A minibinder against a DUF4364 family protein

The site on this DUF4364 family protein, from a Candidatus Bathyarchaeota archaeon, posed a mixed chemical problem. Tyrosine rings and aliphatic side chains lay among serines and positively charged residues, so a binder had to cover greasy surface while leaving the neighboring polar groups with a partner or with access to water. All structures and effects on binding described here came from computation, not from experiment.

Target sequence, possibly a single domain of the protein: MIEDISRHGVTILLFLLTQEKVIVSDARRLNIGYSTFYRSLIPLIKMGLIEEEAEGARKAFKLTELGRQVALKLKEIDDMLKTTVKQEV

Starting minibinder, 66 residues: HPAYTVDNVAFRSWDFLQEPDGPRKFYRLAREVRADRSLSRADRAGLEQVFRDFEAEIARRARLAQ

Predicted complex (target, then binder):
């Protein structure tokens, strides 16, 4: 289950903590290929972490309530790991 | 008449690749976009990146099928 979230899926989830939605043109800013962007979304949709926005001219995705909670925990873990890496020589 | 954008071309490309005949439809779209003389140099560059990424995805799927 959790192992189905790719590294790009984590990047997308963390991006969505500060942005209300993500569209494929955001992939360039995240250093994610366009096809990889969509492939990375598949597990997130299946887990109920993101959903397609109901209305809009562009295909956009946003966090669900569960997705926000998961993204916040991933942020905590990411912050912990950055601190640990900085301490190693 | 409507302009091709990264967003609409990328999504259409991904949507095509969910179909069994997807690669054929993708290459047809790529030919149509490449023939469109009204696109700016910047827009064309962005769309070429989309095509490169989806060509790589087609190749990836072919390798996984072997």

In the starting model, the binder's first and third helices faced the target's helical residues Val24, Ser25, Tyr34, Ser35, Tyr38, Arg39 and Ile42, along with Lys59 on a strand. Each candidate carried one or two substitutions in the binder and was compared with the working design, meaning the best sequence up to that point, initially the starting one.

1. Val6 to Ile, together with Asp53 to Asn, made the modelled interaction much weaker. Val6, in the first helix, had rested against the target's Ser25 and Tyr34. Asp53, in the third, had touched Tyr34 and hydrogen-bonded to its backbone, while its own backbone bonded to Ser35. The candidate could not be placed reliably on the target. Asn keeps the shape of Asp but loses its charge, which may have mattered, although the paired substitutions left the cause open.

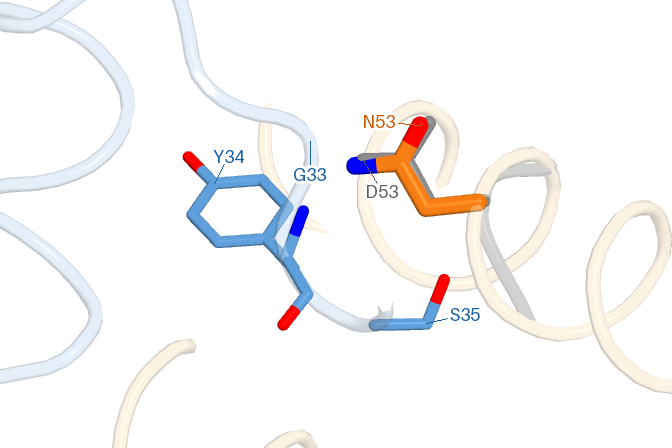
Asp53 to Asn, overlaid on the earlier pose near Gly33, Tyr34 and Ser35, with the old side chain in gray, the new one in orange and target residues in blue. The close-ups each come from a single predicted structure, whose polar contacts are dashed; the text counts only contacts that most of the models share.

2. Predicted affinity fell sharply with Phe54 to Leu and Glu57 to Ile. In the third helix, Phe54 had lain against the target's Tyr34 and Ser35, and Glu57 had touched Ser35 and formed a salt bridge with Arg39. No trustworthy complex emerged. Leu offers less flat surface than Phe, and Ile cannot pair with a positive charge, so either loss could have been responsible.

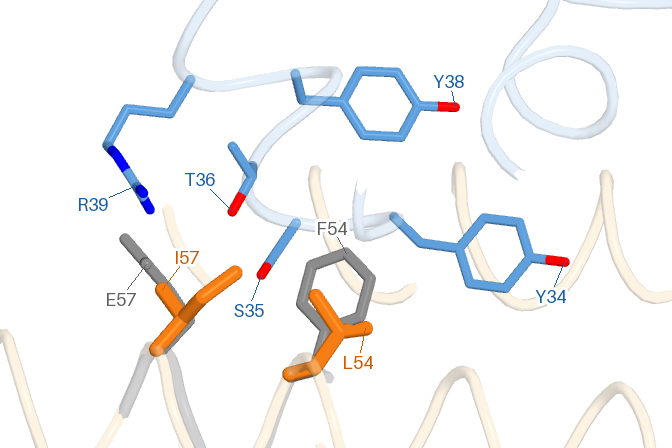
Phe54 to Leu and Glu57 to Ile, overlaid on the earlier pose near target residues Tyr34, Ser35, Tyr38 and Arg39.

3. The next candidate combined Ala10 to Val with Trp14 to Tyr, and its modelled interaction was far weaker. In the first helix, Ala10 had met the target's Val24, and Trp14 had spanned Tyr38, Arg39 and Ile42. The new binding position was uncertain. A branched Val might have crowded Val24, or the smaller Tyr ring might have covered too little surface.

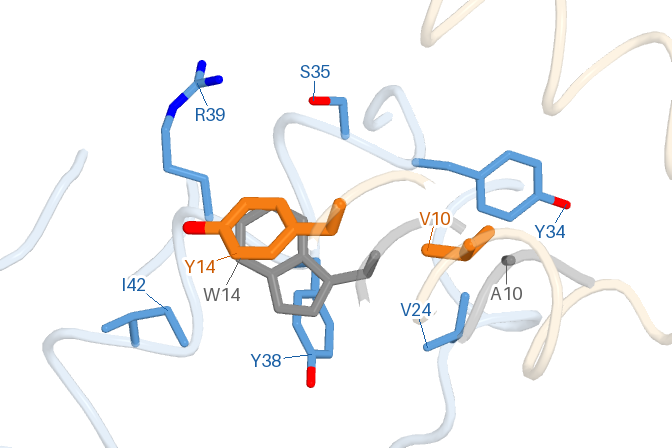
Ala10 to Val and Trp14 to Tyr, with the target's Val24, Tyr38, Arg39 and Ile42.

4. With Val50 to Trp and Phe54 to Asn, predicted affinity dropped steeply. Both original residues had pressed on the target's Tyr34 from successive turns of the third helix, and Phe54 had also reached Ser35. The model found no dependable fit. The pair added considerable bulk at one position and put a small polar amide in place of a ring at the other, plausibly spoiling the hydrophobic surface around Tyr34.

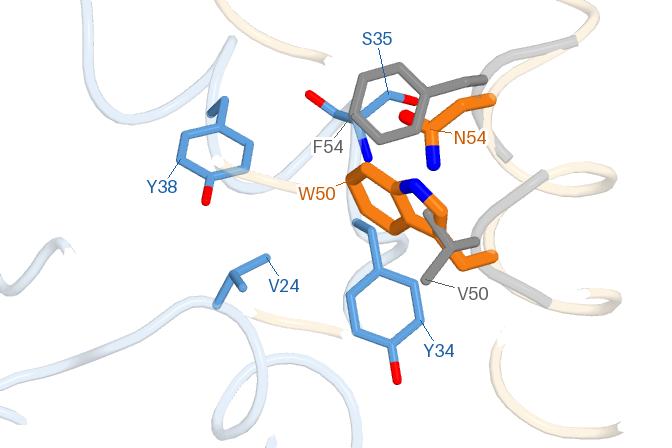
Val50 to Trp and Phe54 to Asn, overlaid on the earlier pose near target residues Val24, Tyr34, Ser35 and Tyr38.

5. Gly46 to Tyr weakened the modelled interaction greatly. This glycine, in the third helix, had only grazed the target's Tyr34, and the candidate had no well-defined binding position. So faint a contact did not explain so large an effect. There may simply have been no room for a ring, either against the target or within the binder.

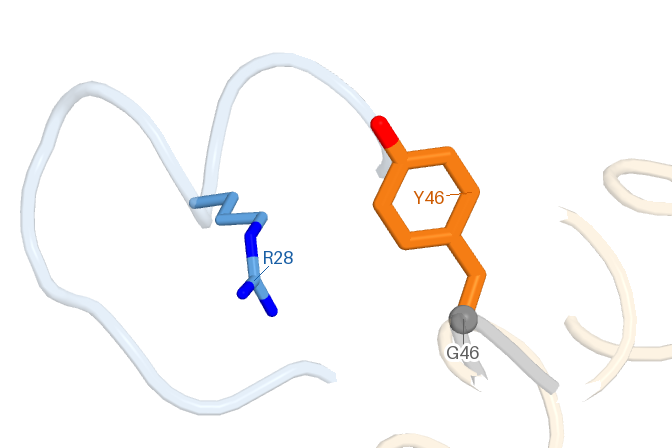
Gly46 to Tyr, overlaid on the earlier pose near the target's Arg28.

6. Changing Asp7 to Val brought a large fall in predicted affinity. From the first helix, Asp7 had touched the target's Val24 and hydrogen-bonded to both the backbone and the side chain of Ser25. The candidate no longer docked convincingly. Val is similar in size but cannot make side-chain hydrogen bonds, so it probably left the polar groups of Ser25 without a partner.

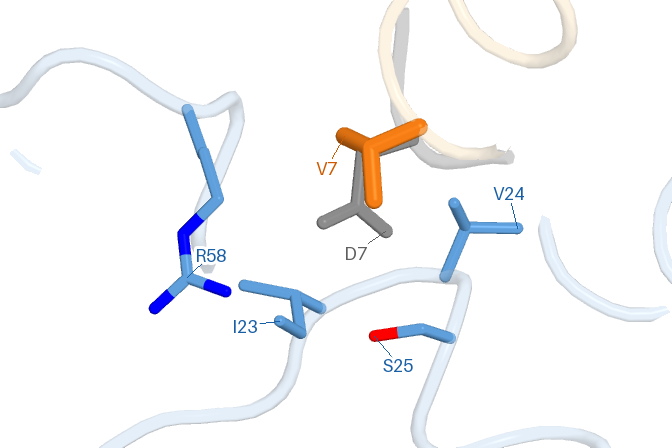
Asp7 to Val, overlaid on the earlier pose near target residues Ile23, Val24, Ser25 and Arg58.

7. The modelled interaction became much weaker with Trp14 to Lys. The indole had covered the target's Tyr38, Arg39 and Ile42, whereas no reliable arrangement was found for Lys. A thin, flexible chain was presumably a poor replacement for that broad ring system, and its positive charge near Arg39 may have added to the cost.

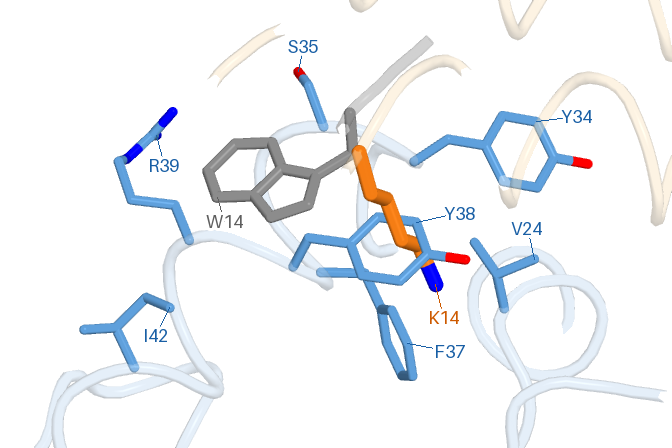
Trp14 to Lys, overlaid on the earlier pose near target residues Tyr38, Arg39 and Ile42.

8. Asp53 to Glu lowered predicted affinity by a wide margin. Asp53 had hydrogen-bonded to the backbone of the target's Tyr34 and, through its own backbone, to Ser35. With Glu, the complex was too uncertain to assign contacts. Because the charge was retained, the result suggested that the reach of the side chain mattered, down to a single methylene group.

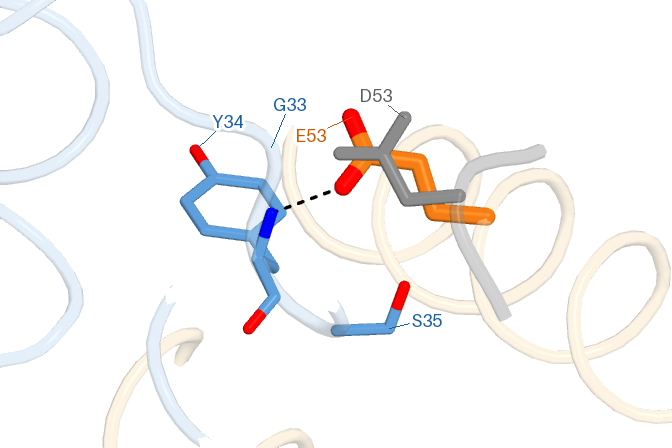
Asp53 to Glu, with the target's Gly33, Tyr34 and Ser35.

9. For Gln49 to Gly, the modelled interaction was weaker. Gln49, in the third helix, had leaned on the target's Tyr34, and Gly kept only a marginal contact with it. The complex still formed in the model, but with less cover for the tyrosine. Glycine also tends to destabilize helices, which could have contributed.

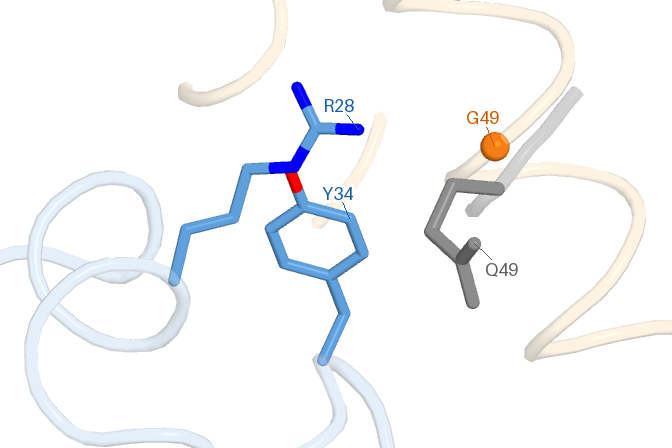
Gln49 to Gly, with the target's Arg28 and Tyr34.

10. Predicted affinity fell heavily when the substitution was Trp14 to Leu. The contacts with the target's Tyr38, Arg39 and Ile42 gave way to an unreliable placement of the binder. Leu is hydrophobic and suits a helix, so those properties alone were evidently not enough. Taken with the Lys and Tyr candidates, this pointed to a need for the large, flat surface of Trp.

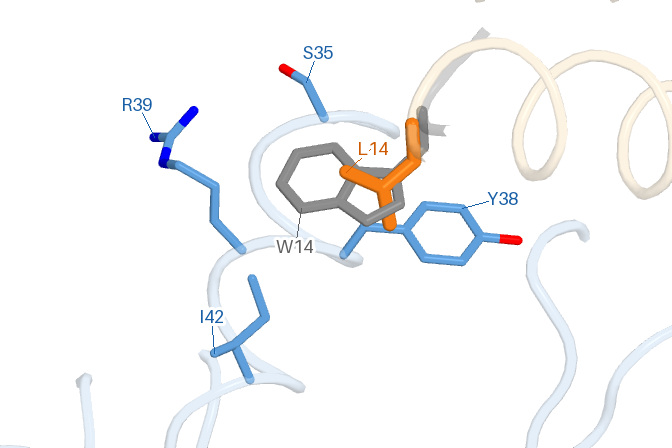
Trp14 to Leu, with the target's Ser35, Tyr38, Arg39 and Ile42.

11. Val50 to Ala left the modelled interaction far weaker. Val50 had sat against the target's Tyr34, and the Ala candidate settled into no credible complex. Removing its two methyl groups probably opened a gap beside the ring. Since the candidate carrying Trp here had also fared badly, albeit with a second substitution, a medium-sized hydrophobic residue looked the safest fit.

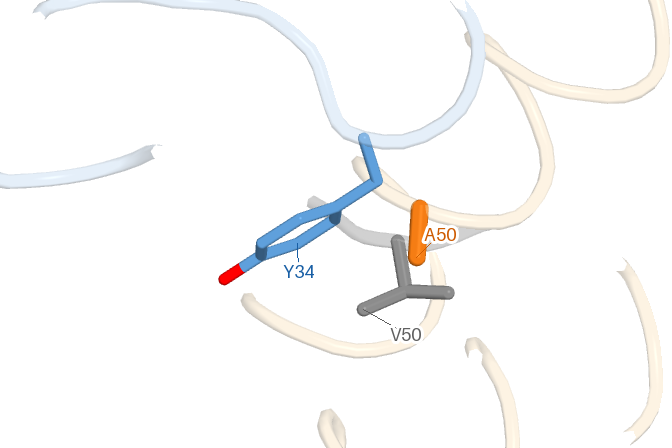
Val50 to Ala, with the target's Tyr34.

12. Val6 to Ile, together with Asp15 to Glu, made the modelled interaction stronger. Ile6 lay against the target's Ser25 and Tyr34, as Val had, and neither Asp nor Glu at position 15, also in the first helix, held a steady target contact. Ile may have filled the space better, or Glu may have stabilized the helix, but the contacts did not show which helped. The result did suggest that Asn53 had been the main liability in candidate 1. Both substitutions were carried into the working design.

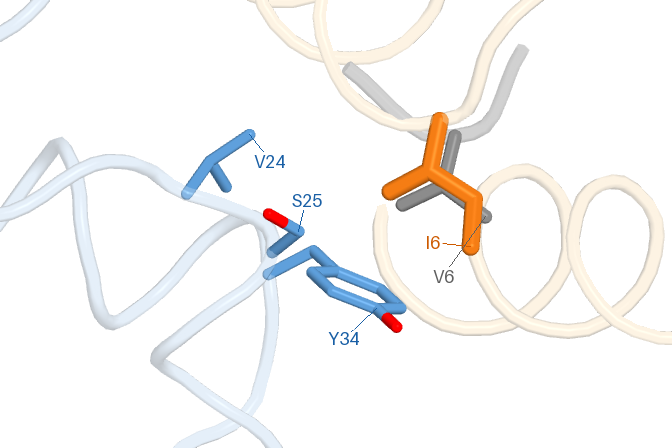
Val6 to Ile, with the target's Val24, Ser25 and Tyr34.

13. On this new background, Asp53 to Val caused a steep drop in predicted affinity. Asp53 had still been hydrogen-bonding to the target's Tyr34 and Ser35, and the Val candidate could not be positioned with confidence. Tyr34 lay at the start of a target helix, where backbone NH groups are typically exposed. A short carboxylate suits such a spot, while Val had nothing with which to cap it.

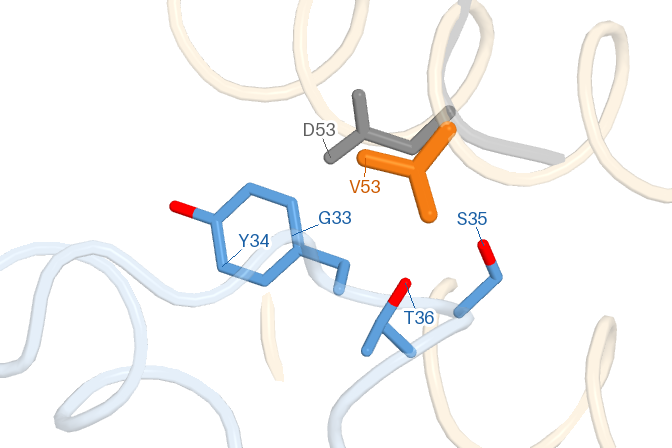
Asp53 to Val, overlaid on the earlier pose near target residues Gly33, Tyr34, Ser35 and Thr36.

14. Pairing Phe54 to Gln with Arg60 to Gln weakened the modelled interaction severely. Phe54 had been in contact with the target's Tyr34 and Ser35, and Arg60, further along the third helix, had lain against Arg39 despite their like charges. No dependable complex was obtained, so any relief of that repulsion went unseen. Every candidate lacking Phe54 had fared badly, which hinted that the ring mattered, but each had also carried another substitution.

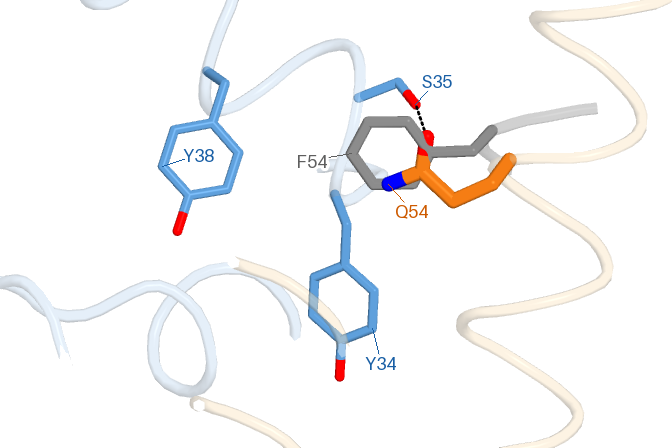
Phe54 to Gln, with the target's Tyr34, Ser35 and Tyr38.

15. Predicted affinity was far lower with Asp7 to Met and Glu57 to Asp. In the working design, Asp7 had hydrogen-bonded to the target's Ser25 and touched Val24 and Arg58, while Glu57 had met Ser35 and paired with Arg39. The candidate's placement was unreliable. Met, like Val before it, lacked the carboxylate that partnered Ser25, and the shorter Asp57 may have struggled to reach Arg39. Their effects could not be separated.

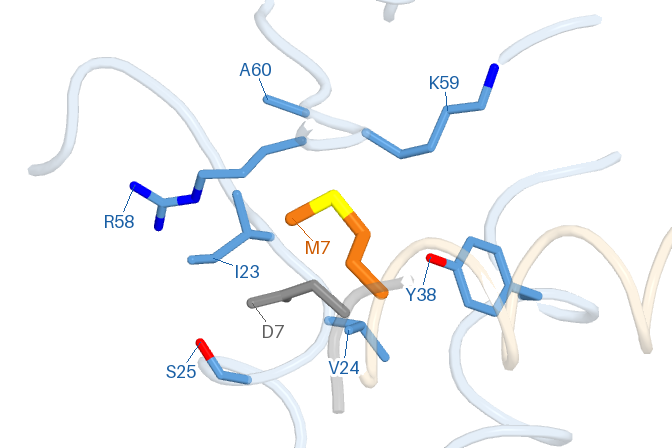
Asp7 to Met, with the target's Val24, Ser25, Arg58 and Lys59.

16. With Phe11 to Gln, predicted affinity rose. Phe11, in the first helix, had rested on the target's Tyr38 and Lys59. Gln11 instead hydrogen-bonded to the backbone of Ala57 and Lys59, lay against Arg58 and Lys59, and bonded through its own backbone to Tyr38. Salt bridges also appeared from the binder's Asp7 to Arg58 and from its Glu15 to Lys59. The amide apparently satisfied backbone groups that a phenyl ring could not, and may have let this helix settle closer to the basic strand. Gln11 joined the working design.

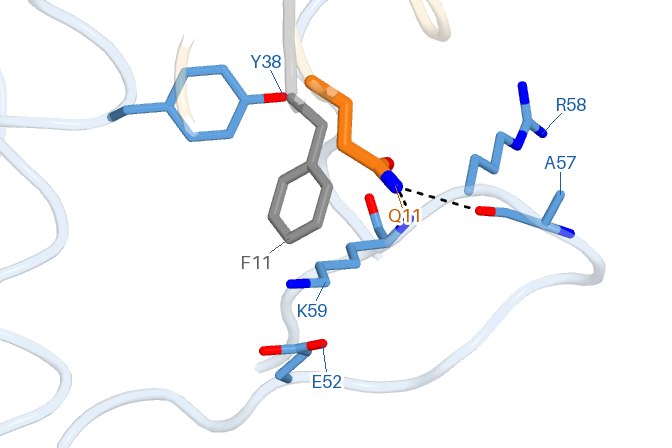
Phe11 to Gln, with the target's Tyr38, Ala57, Arg58 and Lys59.

17. Gln49 to Met, combined with Asp53 to Pro, gave a much weaker modelled interaction. Gln49 had touched the target's Tyr34, and Asp53 had lain against Gly33 and Tyr34 while hydrogen-bonding to Tyr34 and Ser35. No convincing complex remained. Pro was the likelier cause, since it removes the carboxylate and tends to kink a helix, but Met49 was not tested alone.

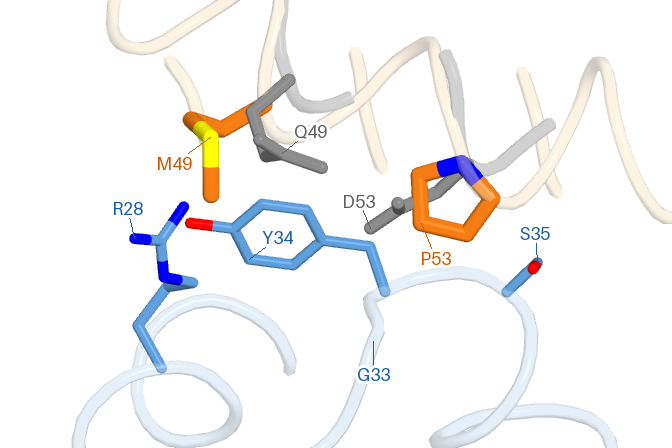
Gln49 to Met and Asp53 to Pro, overlaid on the earlier pose near target residues Arg28, Gly33, Tyr34 and Ser35.

18. Asp53 to Glu, now made in the design carrying Ile6, Gln11 and Glu15, lowered predicted affinity. Glu53 still touched the target's Gly33 and bonded to the backbone of Tyr34, but it lost the close packing against Tyr34 and the bond from its own backbone to Ser35. The binder's Gln49 also parted from Tyr34, and Gln11 lost its bond to Tyr38. The longer side chain seemed to keep its hydrogen bond only by shifting the binder. The penalty was milder than in candidate 8, perhaps because the first helix was now better anchored.

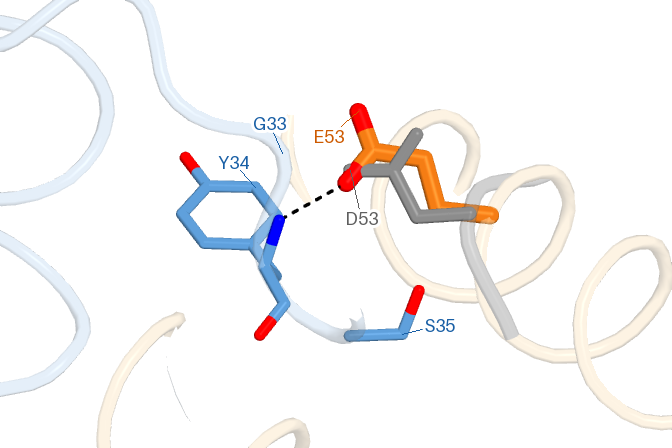
Asp53 to Glu, with target residues Gly33, Tyr34 and Ser35.

The best design overall was candidate 16, which carried Val6 to Ile, Phe11 to Gln and Asp15 to Glu. Its predicted affinity was far above that of the starting binder, and its interface was modelled with confidence.

Final sequence: HPAYTIDNVAQRSWEFLQEPDGPRKFYRLAREVRADRSLSRADRAGLEQVFRDFEAEIARRARLAQ

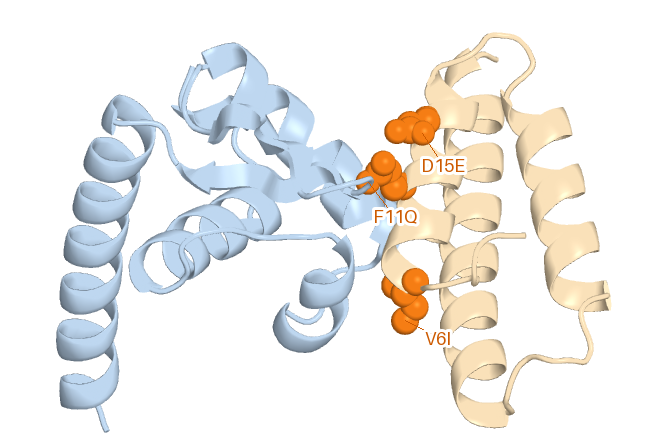
The whole final complex, with the target in pale blue, the binder in pale orange and the side chains that differ from the start as orange spheres.

For this target, the predictions favored hydrophobic cover on the tyrosines, combined with precisely placed polar groups. The target's Tyr34 was best surrounded by the binder's Ile6, Gln49, Val50 and Phe54, while its Tyr38, Arg39 and Ile42 called for the broad ring of Trp14. Short carboxylates were preferred at binder positions 7 and 53, facing Ser25 and the Tyr34 backbone. At position 11, an amide able to bond with the backbone of Ala57 and Lys59 did better than a phenyl ring. The binder's Asp7, Glu15 and Glu57 complemented Arg58, Lys59 and Arg39, respectively, although the individual contributions of Ile6, Glu15, Phe54 and Glu57 were never isolated.

The predictions argued against shrinking Gln49, Val50 or Trp14, adding a large ring at Gly46, making either Asp7 or Asp53 hydrophobic, and lengthening Asp53, even with its charge preserved.